Mutations in a minibinder designed against L-rhamnose mutarotase

The starting design is a 70-residue minibinder that sits against a mostly helical patch of L-rhamnose mutarotase from Mediophyceae. All structures and binding changes described here are computational predictions, not observations.

Target sequence: MPRRFFLKATLRPEKEQAYIDEHDNIYPEVSKGLRSAGVINLHIWKEALQLFMLIEMEDDKDLSVFGEGSDYRKSSPRVVEWEDKMATEFHSGWTQIEEIHSSDNWK

Starting binder sequence: NPKINMSEEEVIRLIRQAEDSDELREIVERGGPDFREALEKAIANPGLTAYERAAARWMLIVYDSPLAQQ

Modelled complex:
Amino acid sequence: MPRRFFLKATLRPEKEQAYIDEHDNIYPEVSKGLRSAGVINLHIWKEALQLFMLIEMEDDKDLSVFGEGSDYRKSSPRVVEWEDKMATEFHSGWTQIEEIHSSDNWK
Amino acid sequence: NPKINMSEEEVIRLIRQAEDSDELREIVERGGPDFREALEKAIANPGLTAYERAAARWMLIVYDSPLAQQ
């Protein structure tokens, strides 16, 4: 059963279009690294400067697969570059928001 | 291959010459006892580009992995 995580971050002022452009040109090493780490789907929504991300992952994975020393970060120096750029140039760190209800539990 | 002592300057030069991550990994595998300190100095060097600094940080991650510390 896939796992899901919902997160928020705050985009730096005047970085809205640049952030979108970076993701339109996502480094191949990043997308491959994310898939190899167990990401099934990843979606980002933006309202003004608020970012919201939904990650669906394989059922034996959690957010720790992206952390310091992870196989994800060890997969390529371009992954390290990408993550540094996002954290320093574009947005605050991602904060996980607790899921309090899901229709998966109905019936 | 035998381990090689490398200065900060040599590490930076090798990073700039490398064509891909496989070459960077080879540098890590040859790093001698002073390699970790040389990487830390390179990471702090303001003269590196963003990619070069990320490459040095990546090499430190690889160097610190359990497989690299036999």

Binder helix 4 supplies most of the interface. Its Tyr51 lies against target Pro77, Arg78 and Glu81, Ala54 meets Val80 and Glu81, and Arg57 forms a salt bridge with Asp84. Binder Trp58 hydrogen-bonds to the backbone of target Lys74 and rests against Lys74, Ser76, Pro77 and Val80, while Ile61 also contacts Lys74. From helix 2, Ser21 and Leu24 reach target Pro77. Mutations always refer to the binder, and each mutant is built from and compared with the best design so far.

Mutant 1. Upon G31A+S65D, the complex is predicted to form about as readily. Loop position 31 makes no lasting target contact as either residue. On helix 4, Ser65 only grazes target Lys74, whereas Asp65 rests against it and forms a salt bridge. The new charge pair brings no net gain here, and neither mutation is kept.

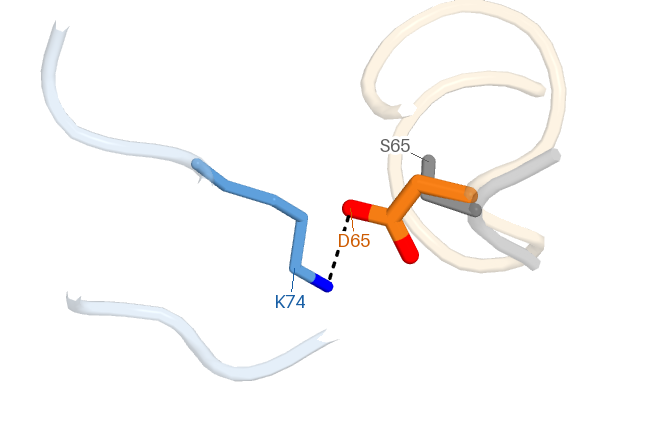
S65D beside target Lys74, with the old side chain in gray, the new one in orange and target residues in blue. These views use one predicted model apiece and draw its polar contacts as dashes; the text goes by what most predictions agree on, which may be fewer bonds.

Mutant 2. Against the best design so far, S21L+Y51M likely loses heavily on binding. The mutant cannot be placed reliably on the target. Both original residues contact target Pro77, so a bulkier residue 21 or the loss of the Tyr51 ring could be responsible.

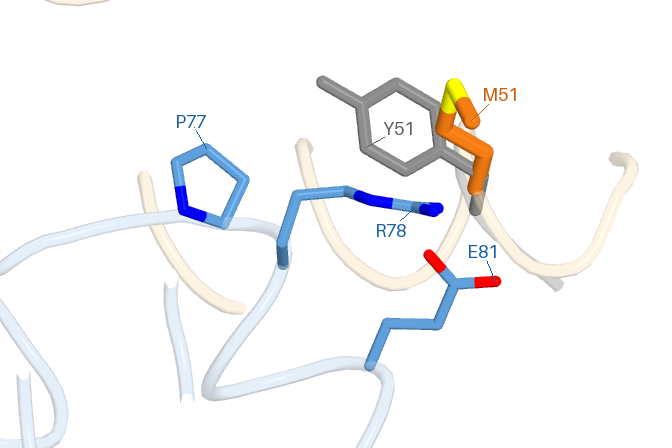
Y51M with target Pro77, Arg78 and Glu81.

Mutant 3. Modelling W58I+I61Y suggests much poorer binding, with no trustworthy arrangement of the complex. Isoleucine lacks the broad ring and hydrogen-bond donor of Trp58, and tyrosine adds bulk beside target Lys74. Their effects cannot be separated.

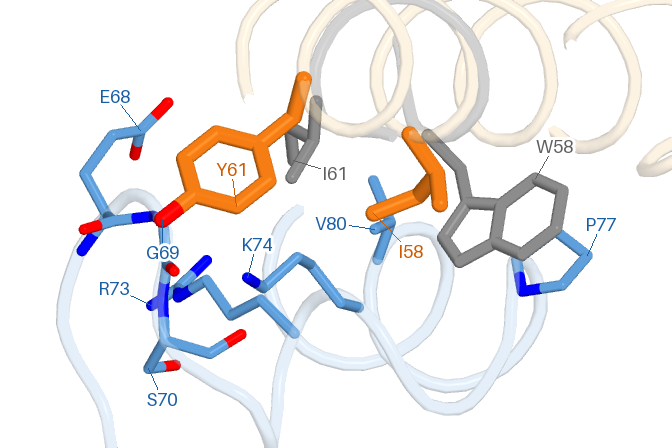
W58I+I61Y laid onto the earlier design's pose, near target Arg73, Lys74, Pro77 and Val80.

Mutant 4. With R25E+A54Q, the binder is predicted to hold the target far less firmly, and its placement is uncertain. Arg25, on helix 2, originally just brushes target Lys74. Glutamine may be too long for the space Ala54 fills against target Val80 and Glu81, although the charge reversal at 25 could contribute.

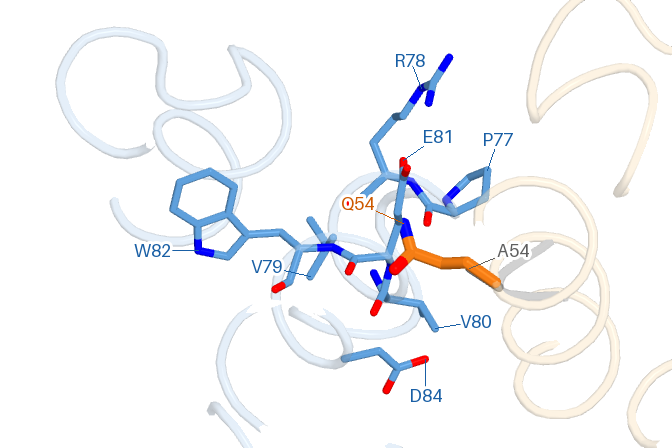
A54Q laid onto the earlier design's pose, near target Pro77, Val80, Glu81 and Asp84.

Mutant 5. Y51D+R57H is expected to weaken binding greatly, and no dependable model of the complex emerges. Aspartate replaces an aromatic ring with a negative charge near target Glu81, while histidine is shorter than Arg57 and mostly neutral, a poorer partner for target Asp84. Either could explain the loss.

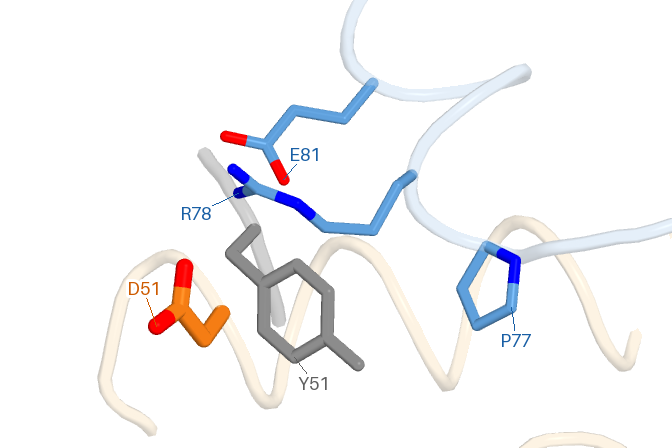
Y51D with target Pro77, Arg78 and Glu81.

Mutant 6. Upon W58T, the complex is predicted to form far less readily. This mutation alone leaves the binder without a well-defined position. Threonine is presumably too small to span target Lys74, Ser76, Pro77 and Val80 or to reach the Lys74 backbone as tryptophan does.

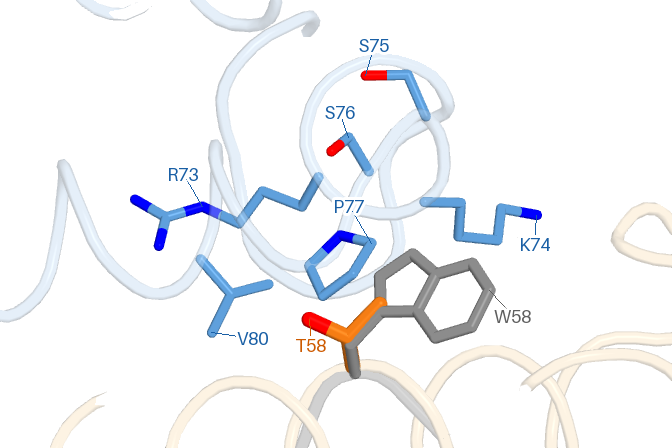
W58T laid onto the earlier design's pose, near target Lys74, Ser76, Pro77 and Val80.

Mutant 7. R25Y likely ties with the best design so far on binding. Tyrosine gives up the faint contact of Arg25 with target Lys74 and finds no lasting replacement, so that contact seems to matter little. Arg25 stays.

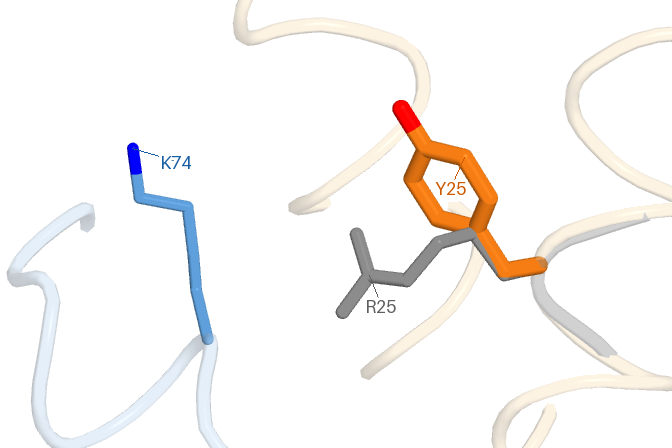
R25Y with target Lys74.

Mutant 8. Modelling A50R suggests better binding. Ala50, on helix 4, makes no lasting contact, but arginine reaches along target Glu81 and Lys85, forms salt bridges with Asp84 and Glu89, and hydrogen-bonds to Thr88. A long, positive side chain appears well matched to this acidic stretch. A50R is carried forward.

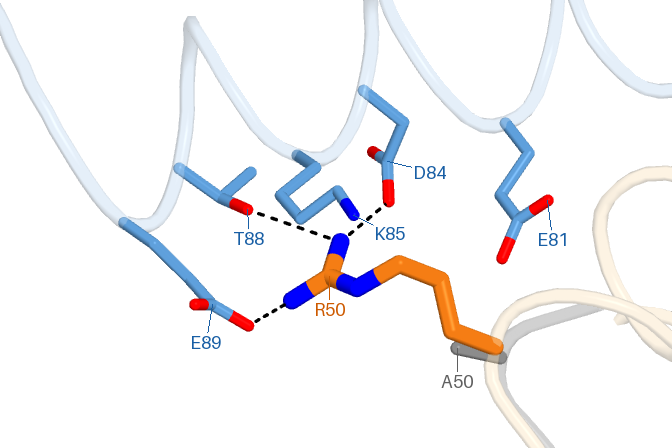
A50R with target Glu81, Asp84, Lys85, Thr88 and Glu89.

Mutant 9. With I61E, the binder is predicted to hold the target less firmly. Ile61 lies against target Lys74, whereas glutamate only skims Lys74 and Gly69 and forms no salt bridge. Nonpolar contact with the lysine seems more useful here than an opposite charge.

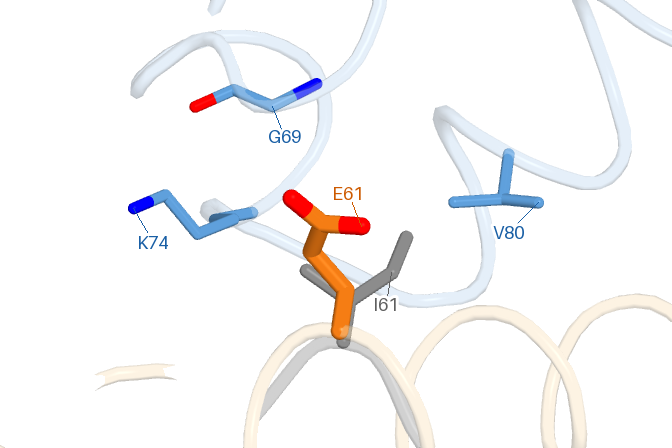
I61E with target Gly69, Lys74 and Val80.

Mutant 10. V62L+S65D is expected to improve binding. Val62, on helix 4, has no lasting contact, while the longer leucine just reaches target Lys74, and Asp65 again rests against that lysine and forms a salt bridge. S65D gave a tie alongside G31A in an earlier background, but neither mutation is tested alone, so the gain belongs to the pair. Both are carried forward.

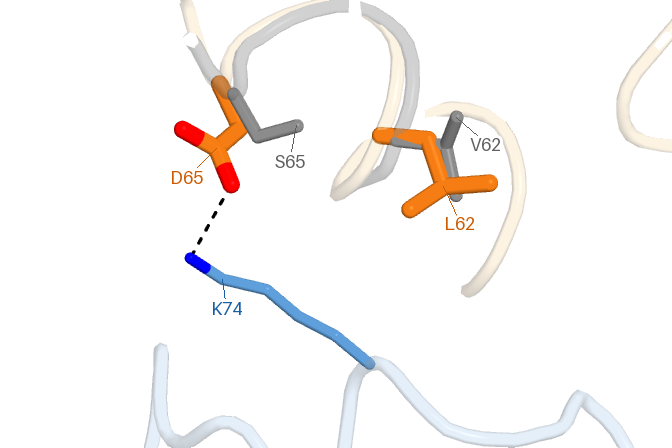
V62L+S65D with target Lys74.

Mutant 11. Upon P66K, the complex is predicted to form more readily. Neither residue makes lasting contact with the target, so the contacts do not explain the gain. Replacing a proline may steady helix 4 next to Asp65, but this is conjecture. P66K is carried forward.

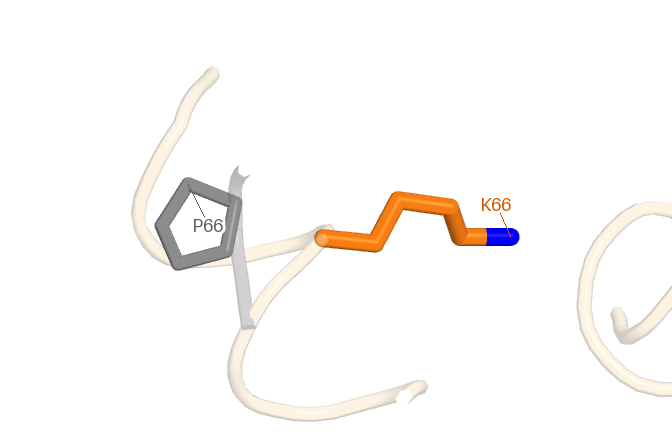
P66K, with no target residue close enough to be drawn.

Mutant 12. Against the best design so far, Y51R likely loses on binding. Arginine forms a salt bridge with target Glu81, but gives up the tyrosine's contact with Pro77 and brings a like charge close to Arg78. Those costs apparently outweigh the new bridge.

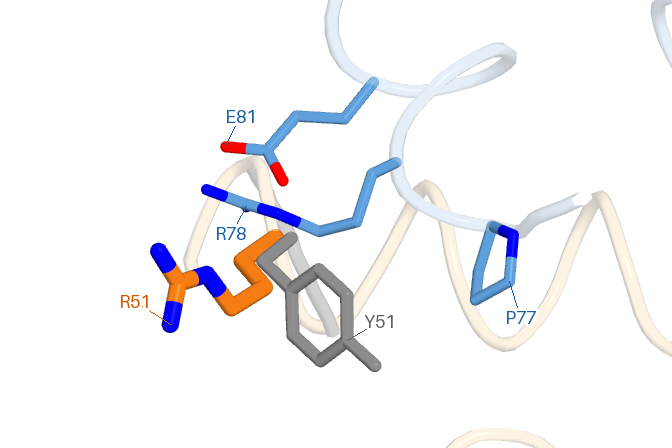
Y51R with target Pro77, Arg78 and Glu81.

Mutant 13. Modelling E23D+R50L suggests poorer binding. Position 23, on helix 2, stays clear of the target. Leu50 still meets target Glu81 and Lys85 but loses the salt bridges to Asp84 and Glu89 and the hydrogen bond to Thr88, which is the likelier cause. Binder Leu24 regains contact with target Pro77, and Arg57 its bridge to Asp84, without making up the difference.

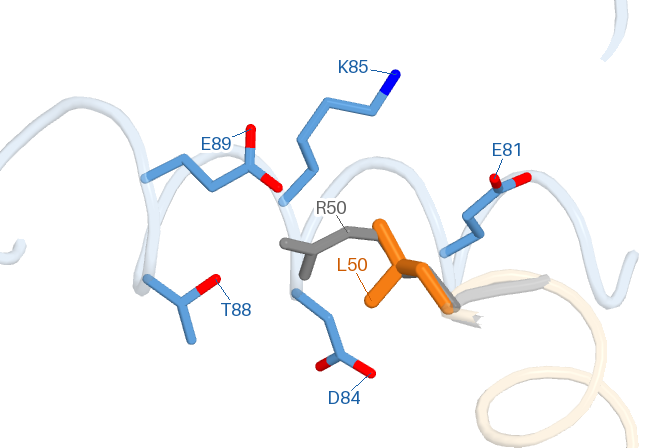
R50L with target Glu81, Asp84, Lys85, Thr88 and Glu89.

Mutant 14. With A54N, the binder is predicted to hold the target far less firmly. Asparagine keeps the contacts with target Val80 and Glu81 and adds a hydrogen bond to Asp84, which binder Arg57 also bridges again. These contacts do not account for the loss; a larger, polar group may be costly in so close a fit.

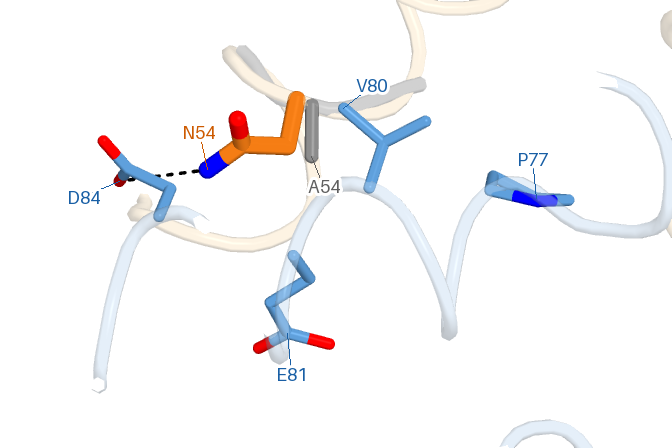
A54N with target Pro77, Val80, Glu81 and Asp84.

Mutant 15. P33D is expected to leave binding about as it is. This loop position makes no lasting target contact before or after, consistent with a tie. Pro33 stays.

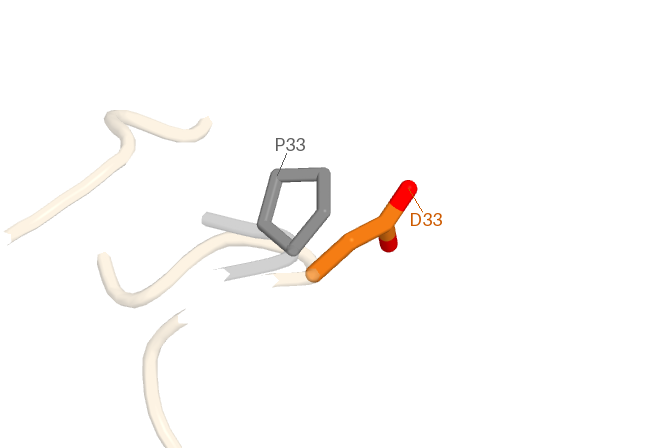
P33D, with no target residue close enough to be drawn.

Mutant 16. Upon W58F+I61D, the complex is predicted to form less readily. Phe58 still covers target Lys74, Ser76 and Pro77 but loses Val80 and the backbone hydrogen bond, while Asp61 contacts Lys74 without a salt bridge. New contacts from binder Leu24, Arg25 and Asp65 do not compensate. The loss is milder than with isoleucine or threonine at 58, perhaps because a ring remains, though the backgrounds differ.

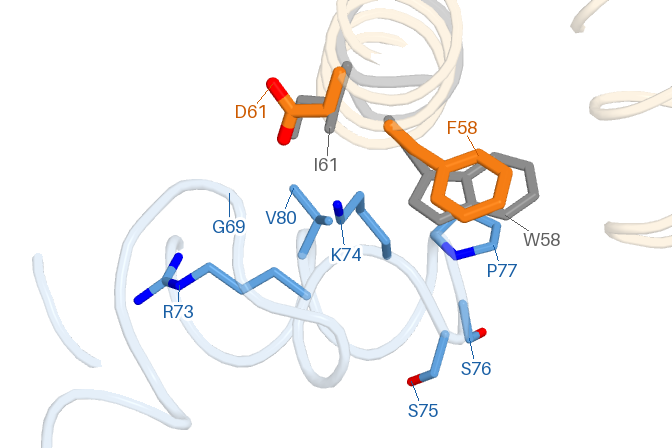
W58F+I61D with target Gly69, Lys74, Ser76, Pro77 and Val80.

Mutant 17. Y51F+A54I likely loses on binding to the best design so far. Both positions keep their target neighbours, but binder Arg50 no longer lies against target Glu81 and Lys85, and Trp58 leaves Val80. Binder Arg25 and Trp58 gain hydrogen bonds to the backbone of target Ser75 and Arg73, respectively. The bulkier Ile54 may shift the helix, although the missing tyrosine hydroxyl could also matter.

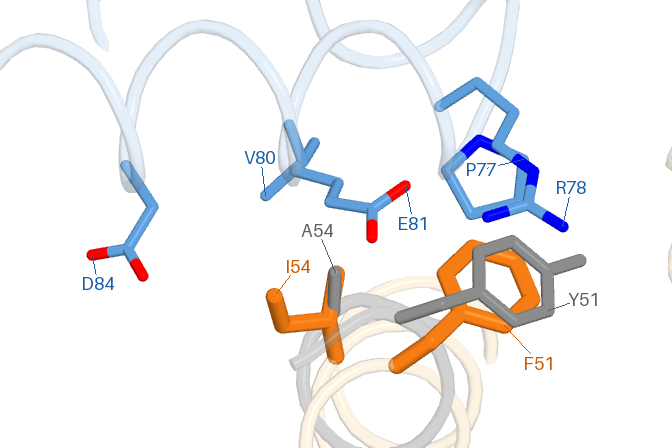
Y51F+A54I with target Pro77, Arg78, Val80, Glu81 and Asp84.

Mutant 18. Modelling A54L suggests much poorer binding, and the binder cannot be positioned with any certainty. Leucine is nonpolar like alanine, so its bulk against target Val80 and Glu81 is the probable cause. Every larger residue tried here accompanies a loss, though the smaller loss with Ile54 suggests that shape also counts.

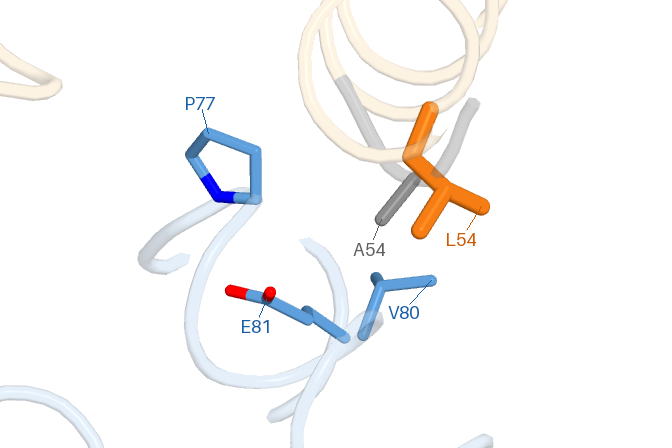
A54L with target Pro77, Val80 and Glu81.

The best design overall is mutant 11, which carries A50R+V62L+S65D+P66K and is predicted to bind far better than the starting design, with a confidently modelled interface.

Final binder sequence: NPKINMSEEEVIRLIRQAEDSDELREIVERGGPDFREALEKAIANPGLTRYERAAARWMLILYDDKLAQQ

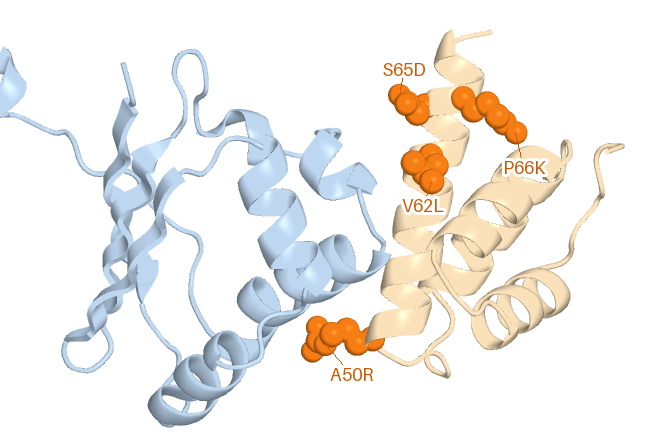
The whole final complex, with the target in pale blue, the binder in pale orange and side chains that differ from the start as orange spheres.

The predictions favor a binder that lays helix 4 along the target surface from Lys74 to Glu89. At its centre they favor tryptophan at 58, covering target Pro77 and Val80 and bonding to the Lys74 backbone, a residue as small as alanine at 54, and tyrosine at 51 against Pro77, Arg78 and Glu81. At one end, arginine at 50 suits target Asp84, Thr88 and Glu89. At the other, target Lys74 is best met by nonpolar Ile61, together with Leu62 and the negative charge of Asp65. Lysine is preferred to proline at 66, despite making no lasting contact. On helix 2, Ser21 contacts target Pro77 and Arg25 bonds to the Lys74 backbone in the final model, although position 25 tolerated tyrosine earlier.

The predictions disfavor enlarging position 54, shrinking 58, making 61 acidic, putting arginine at 51 beside target Arg78, and probably removing the positive charge at 50. An added salt bridge or hydrogen bond is not by itself a sign of better predicted binding, particularly where it disturbs an existing close fit.